Biochemist: Which surface of coenzyme PQQ synthesis protein D, from Pseudomonadota, does this 93-residue minibinder cover?

Target: MSEHFTTVHHTEGVRCRTEEEGNFLLYHPKTDQLHIVTSSGKAIFDQCDGKEIDEVVHLGGKLLLQESDHTEEVLRSSVLSFLQELNRRNLIEFG

Starting binder: MRTVKSKITLLLLPGEEDKFDNVSKIARVAVKIGRKLLSSLKDGEKVKFLLEIEFPDGKKVTREIEARFEKDEEEEFRFLKMIKDTVKSMILL

This is the structural model for those sequences.
Amino acid sequence: MSEHFTTVHHTEGVRCRTEEEGNFLLYHPKTDQLHIVTSSGKAIFDQCDGKEIDEVVHLGGKLLLQESDHTEEVLRSSVLSFLQELNRRNLIEFG
Amino acid sequence: MRTVKSKITLLLLPGEEDKFDNVSKIARVAVKIGRKLLSSLKDGEKVKFLLEIEFPDGKKVTREIEARFEKDEEEEFRFLKMIKDTVKSMILL
Repeated sequence: MSEHFTTVHHTEGVRCRTEEEGNFLLYHPKTDQLHIVTSSGKAIFDQCDGKEIDEVVHLGGKLLLQESDHTEEVLRSSVLSFLQELNRRNLIEFG
Repeated sequence: MRTVKSKITLLLLPGEEDKFDNVSKIARVAVKIGRKLLSSLKDGEKVKFLLEIEFPDGKKVTREIEARFEKDEEEEFRFLKMIKDTVKSMILL
């Protein structure tokens, strides 16, 4: 078991809604911003509540690997970049 | 006059840019906001709708749509069409 980790969690008040054609909206009530994400982005966001960053990166990398010819290492890097963007926009918080 | 600002951001994973129809998806969200705005307006009320779109590269484009709401289905259609056309112009920049 890991004794040191950084966890992620959803920022309080962020809401998610399903839109037509596989699109999803993440709404931040304090910034009044709507964020359009794909089904893959939504699936990764859904994992971002109570898990370690490494776990989310691992699970997200496996998810993306199902539809990509890229290496798992490249896909994990893409997931990490996406998590950093979600955090920059205060849609998730690192613990 | 009522001023409403909406900020719409497109958050894509690296590699998704080719798989996403940005014009259609952003326009649908903006039109949905516009319909909700129209349902809250009184006849003759002026509205200024400020629409900001942020693209995956961080570029932001802002446009202003100004209209007077008339209790008239043709004017409502025109307003929603202006939103759609505005989104198209913002994406083609």

Structural biologist: It covers a sheet edge, the adjoining sheet face and neighbouring helices. All structures and outcomes here are computed predictions, not measurements.

Biochemist: The first round makes the binder substitutions p.Thr9Lys + p.Leu13Ala + p.Val29Glu + p.Ile83Leu. What happens?

Structural biologist: Thr9 pairs with the target's edge strand; Leu13 touches target Ser40, Ile44, Leu64 and Phe82; Val29 meets target Leu25 and Ile36; Ile83 has no stable partner. Predicted binding is greatly reduced. No reliable pose emerges, perhaps because hydrophobic packing is lost.

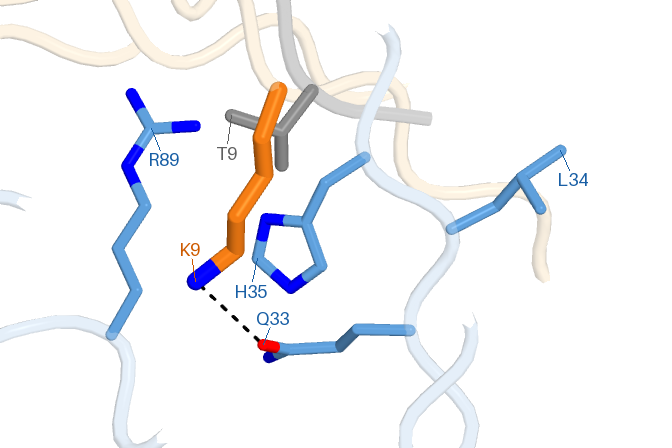
Binder p.Thr9Lys (old side chain gray, new orange) with target Leu34, His35 and Arg89 (blue). These views use one predicted model apiece and draw its polar contacts as dashes; the discussion ignores those that don't recur across predictions.

Biochemist: And p.Lys36Arg on the starting design?

Structural biologist: Lys36 makes no lasting contact. Predicted binding is essentially unchanged. Arginine finds no partner either and is dropped.

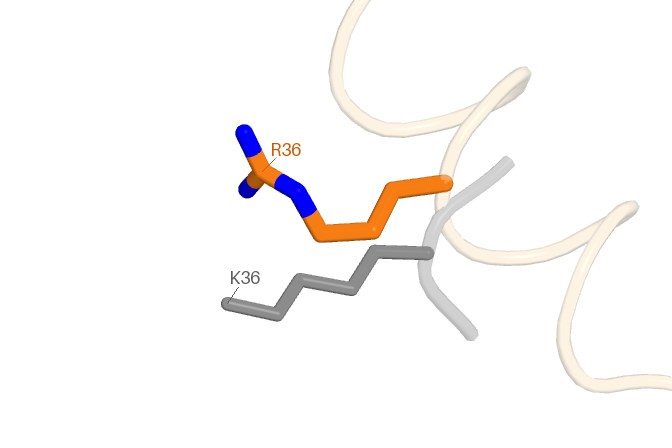
Binder p.Lys36Arg, with no target residue close enough to draw.

Biochemist: What about p.Glu16Asp + p.Glu54Val?

Structural biologist: Loop residue Glu16 hydrogen-bonds to target Thr38; second-strand Glu54 forms salt bridges with target Arg88 and Arg89. The modelled interface improves, making this the running best. Asp16 keeps the bond, Val54 touches target Glu85, and binder Thr9 now hydrogen-bonds to target Arg89. Either substitution could be responsible.

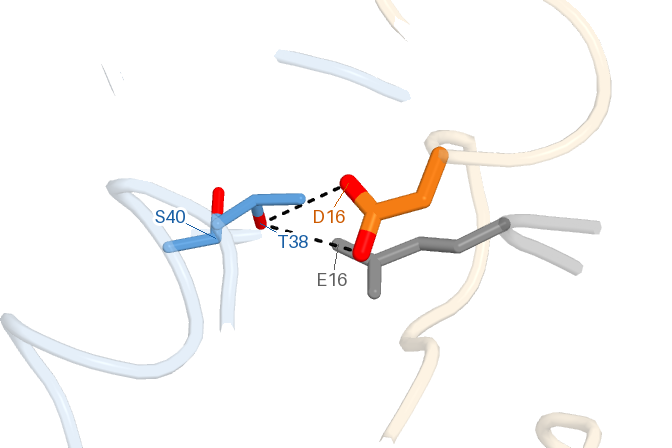
Binder p.Glu16Asp with target Thr38 and Ser40.

Biochemist: Next, p.Leu10Ile?

Structural biologist: First-strand Leu10 rests against target Ile36. The substitution is predicted to be advantageous and is kept. The partner stays the same; isoleucine's beta-branched shape may suit the strand better.

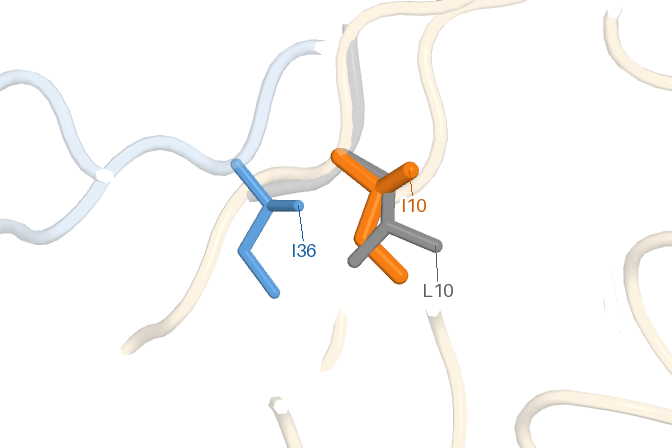
Binder p.Leu10Ile with target Ile36.

Biochemist: How does p.Thr9Lys + p.Leu11Lys fare?

Structural biologist: Both residues pair with the target's strand, and Leu11 touches target Val37, Phe82 and Arg89. The design is predicted to bind far worse. Pairing survives, but Lys9 brings positive charge near target Arg89 and Lys11 loses packing, both plausible penalties.

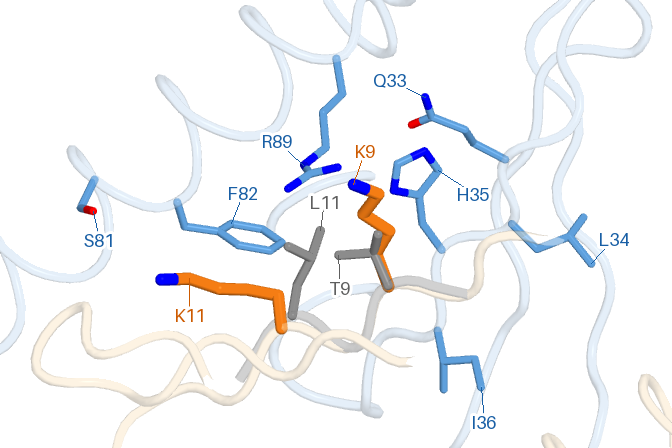
Binder p.Thr9Lys + p.Leu11Lys with target His35, Phe82 and Arg89.

Biochemist: And p.Ile8Leu + p.Lys36Arg + p.Val47Leu + p.Phe49Leu?

Structural biologist: Only Ile8 has a steady partner, target Ile36. Predicted binding is improved, and all four enter the running best. Leu8 also reaches target Leu34, while Arg36 forms a salt bridge with target Glu19, though near target Arg17. Broader packing may help, but no substitution earns sole credit.

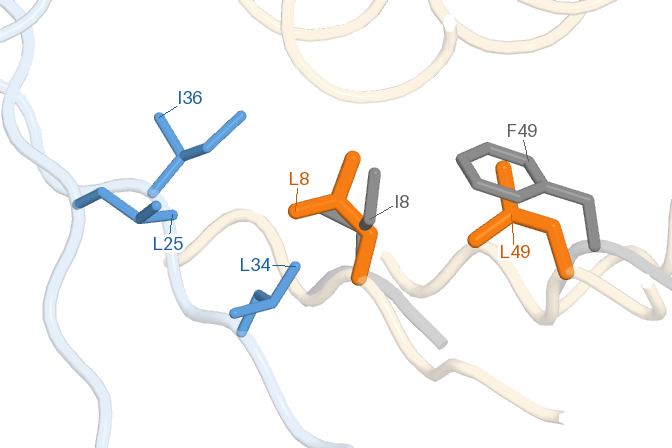
Binder p.Ile8Leu + p.Phe49Leu with target Leu25, Leu34 and Ile36.

Biochemist: What of p.Leu8Ile + p.Ile10Leu + p.Pro14Lys + p.Arg36Lys?

Structural biologist: Leu8, Ile10 and Arg36 contact the target's sheet; loop residue Pro14 touches target Leu75 and Ser78. The modelled interface deteriorates. Lys14 reaches target His70 and Val74, but the reversions give up contacts with target Leu34 and Glu19, which may matter more.

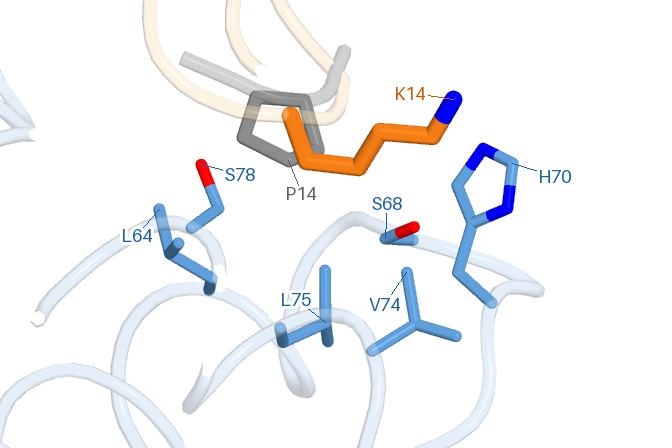
Binder p.Pro14Lys with target His70, Val74, Leu75 and Ser78.

Biochemist: Then p.Pro14Leu + p.Val29Ile?

Structural biologist: Pro14 sits against a target helix, and first-helix Val29 meets target Glu19, Asn23 and Ile36. This design is less likely to bind, by the model. Both positions keep their partners, but binder Lys7 loses its backbone bonds, suggesting disturbed strand pairing.

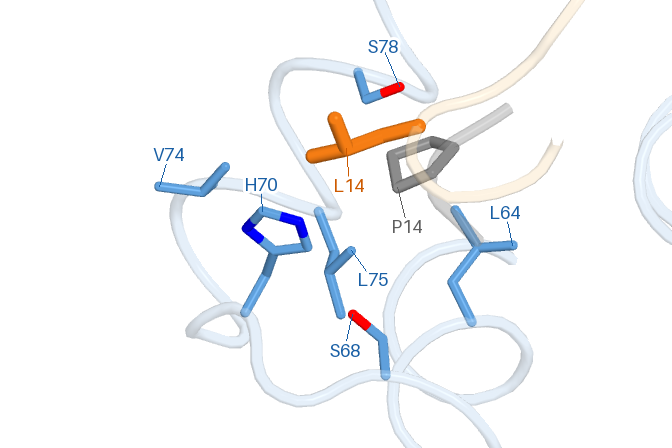
Binder p.Pro14Leu with target His70, Leu75 and Ser78.

Biochemist: What follows from p.Leu11Ala + p.Arg28Lys + p.Leu37Ile + p.Glu52Gln?

Structural biologist: Their target partners include Phe82, Glu21, Leu34 and Arg89, respectively. Predicted binding falls sharply. Ala11 no longer reaches target Val37 or Arg89, and the salt bridges from binder positions 28 and 52 disappear; each loss could contribute.

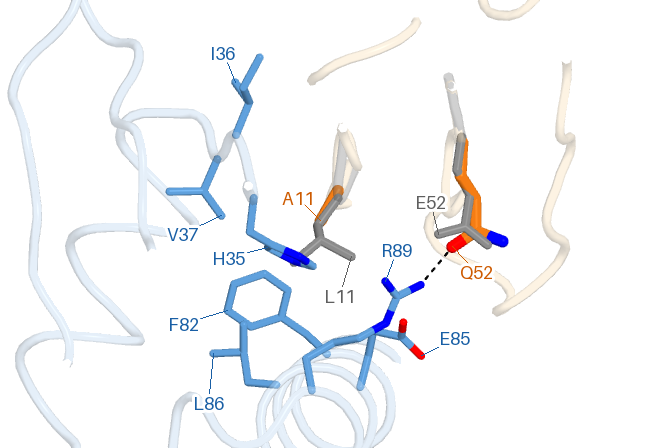
Binder p.Leu11Ala + p.Glu52Gln with target Val37, Phe82 and Arg89.

Biochemist: And p.Leu8Ala + p.Ile10Leu + p.Leu13Lys + p.Lys32Arg?

Structural biologist: Leu8 and Ile10 cover target Ile36, Leu13 lies against the target's helices, and Lys32 pairs with target Glu20. The combination is predicted to be very damaging. The binder cannot be placed reliably; shrinking one hydrophobic side chain and charging another are plausible causes.

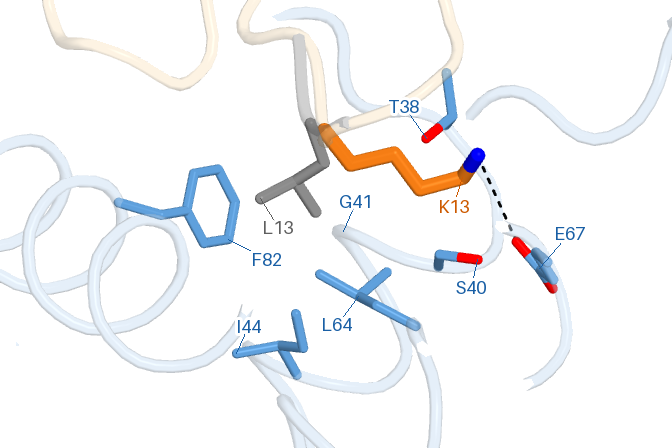
Binder p.Leu13Lys with target Ser40, Leu64 and Phe82.

Biochemist: How about p.Lys5His + p.Leu8Ala + p.Ile33Lys + p.Pro56Ser?

Structural biologist: Lys5 and Pro56 only graze the target; Leu8 and Ile33 together cover its Leu25, Leu34 and Ile36. The modelled interface deteriorates greatly. Ala8 and Lys33 scarcely reach that hydrophobic patch, probably leaving it poorly buried.

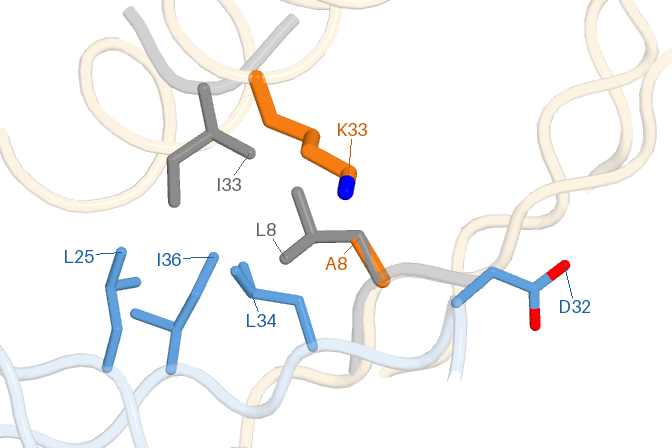
Binder p.Ile33Lys + p.Leu8Ala with target Leu25, Leu34 and Ile36.

Biochemist: Next, p.Ser39Lys + p.Ile91Leu?

Structural biologist: Neither helical residue steadily contacts the target. Predicted binding stays about level, so the running best stands. The replacements also lack partners.

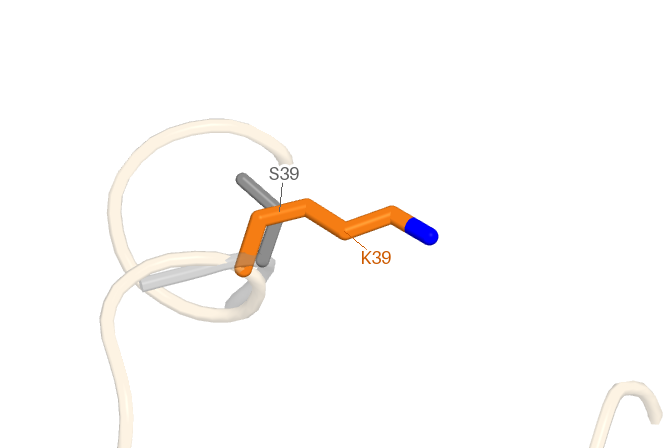
Binder p.Ser39Lys, with no target residue near enough to show.

Biochemist: What does p.Lys25Gln + p.Ala30Leu do?

Structural biologist: In the first helix, Lys25 touches target Glu21 and Ala30 brushes target Ile36. The pair is predicted to bind worse. Gln25 bonds to the target backbone, but binder Val29 and Ile33 lose some packing; bulkier Leu30 may shift the helix.

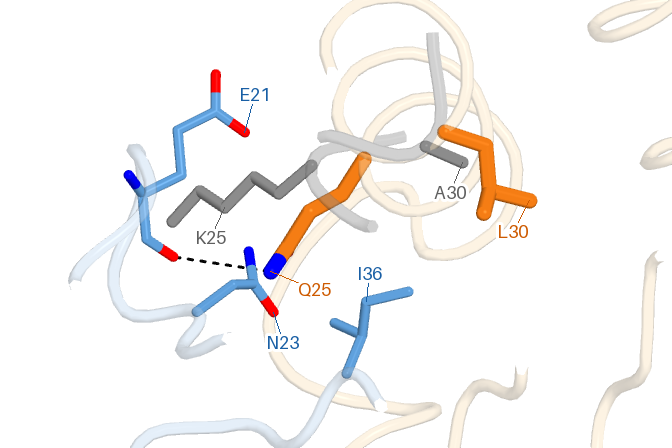
Binder p.Lys25Gln + p.Ala30Leu with target Glu21, Asn23 and Ile36.

Biochemist: And p.Lys5Asn + p.Thr9Ser?

Structural biologist: Lys5 skims target Asp32; Thr9 contacts target His35 and Arg89. Both substitutions are predicted to be tolerated, though neither is kept. Serine loses the histidine contact but preserves the hydrogen bonds, which may suffice.

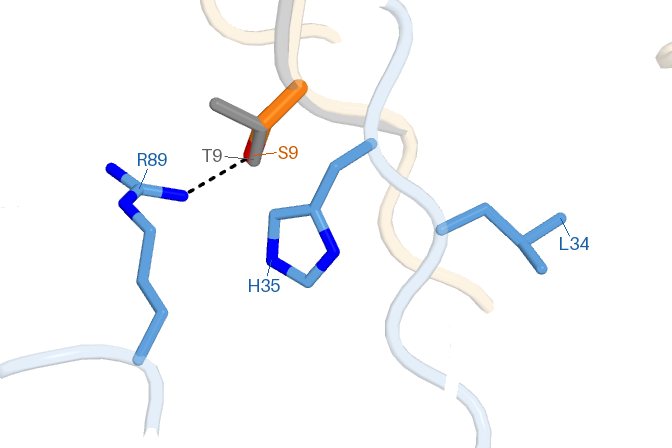
Binder p.Thr9Ser with target Leu34, His35 and Arg89.

Biochemist: What about p.Leu11His + p.Leu13Phe?

Structural biologist: Both leucines touch target Phe82. Predicted binding hardly changes, and they stay. His11 hydrogen-bonds to target His35 and Phe13 reaches target Gly41 and Ile44, perhaps offsetting binder Asp16's lost bond.

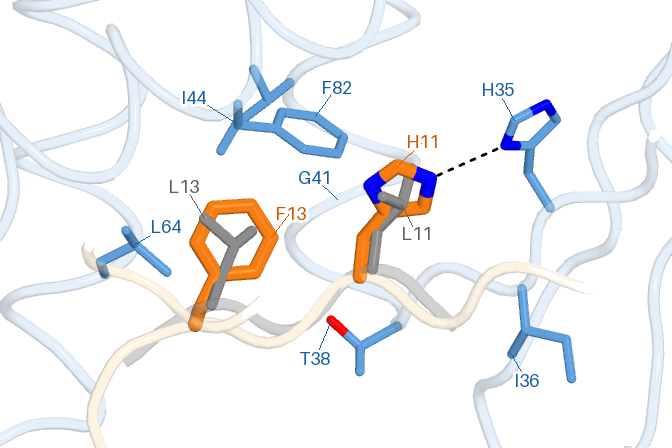
Binder p.Leu11His + p.Leu13Phe with target His35, Ile44 and Phe82.

Biochemist: Then p.Leu11Met + p.Pro14Thr?

Structural biologist: Leu11 lies between the target's strand and helix; Pro14 meets its Leu75 and Ser78. The model finds binding about equally likely, so neither is adopted. Met11 adds target His35, Glu85 and Leu86, and Thr14 hydrogen-bonds to target Ser78. The contacts don't explain the absence of a gain.

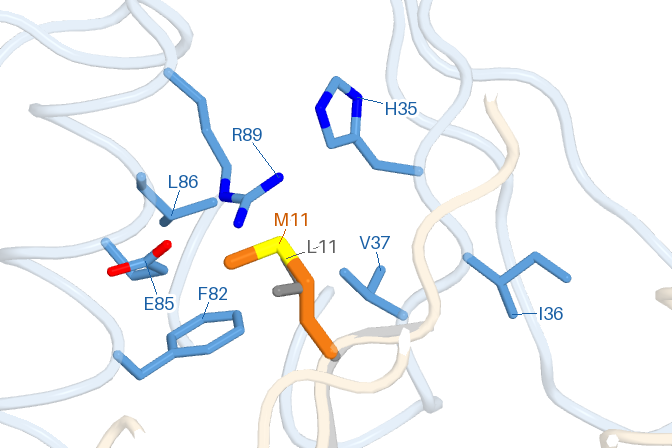
Binder p.Leu11Met with target His35, Phe82, Glu85 and Leu86.

Biochemist: How does p.Thr62Ser fare?

Structural biologist: Third-strand Thr62 has no regular target partner. Predicted binding is effectively unchanged, and threonine stays. Serine likewise makes no lasting contact.

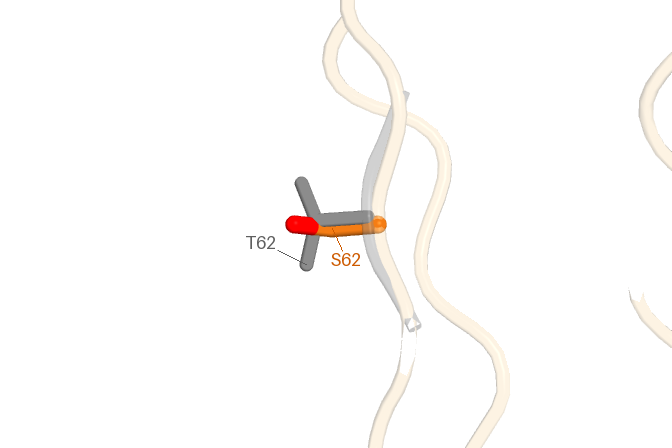
Binder p.Thr62Ser, with no target residue within drawing range.

Biochemist: And p.Leu13Lys + p.Asp16Thr?

Structural biologist: Leu13 touches target Ser40, Leu64 and Phe82; Asp16 bonds to target Thr38. The design is predicted to bind much worse. Lys13 takes over that bond from position 16, but burying its charge beside target Ile44 and Phe82 is probably costly.

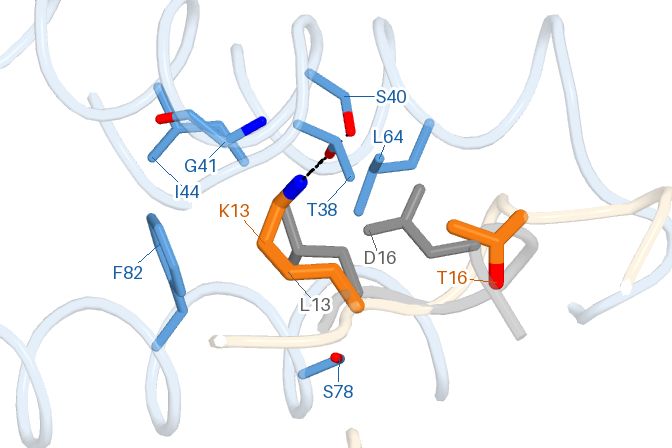
Binder p.Leu13Lys + p.Asp16Thr with target Thr38, Ile44 and Phe82.

Biochemist: Which design is best overall?

Structural biologist: The one from round six, predicted to bind far better than the start, with a confidently modelled interface. It carries p.Ile8Leu + p.Leu10Ile + p.Glu16Asp + p.Lys36Arg + p.Val47Leu + p.Phe49Leu + p.Glu54Val.

Its sequence: MRTVKSKLTILLLPGDEDKFDNVSKIARVAVKIGRRLLSSLKDGEKLKLLLEIVFPDGKKVTREIEARFEKDEEEEFRFLKMIKDTVKSMILL

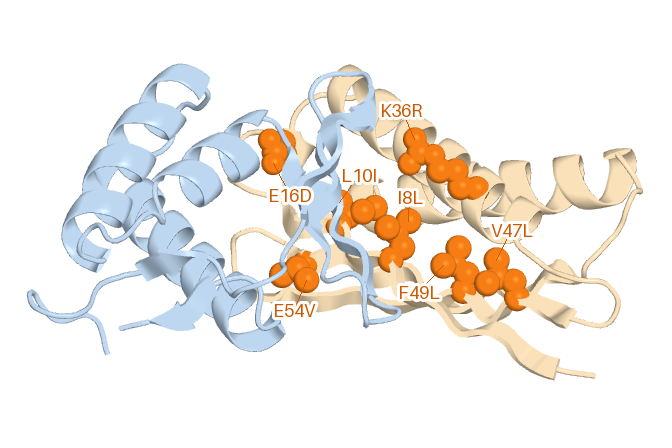
The final complex, target pale blue and binder pale orange, with substituted side chains as orange spheres.

Biochemist: So what does this target want from a binder?

Structural biologist: The predictions favor a strand, binder residues 7 to 11, paired with the target's sheet edge. They prefer leucine at 8, a small hydroxyl side chain at 9, isoleucine at 10, and sizeable uncharged residues at 11 and 13 against target Phe82. Binder Val29 and Ile33 help cover the sheet's hydrophobic face. Around that core, binder Asp16 bonds to target Thr38, basic helix residues meet target Glu19 to Glu21, and binder Glu52 pairs with target Arg89.

The predictions argue against alanine at binder positions 8, 11 and 13, lysine at 9, 11, 13 and 33, and glutamate at 29, although each appears only alongside other substitutions.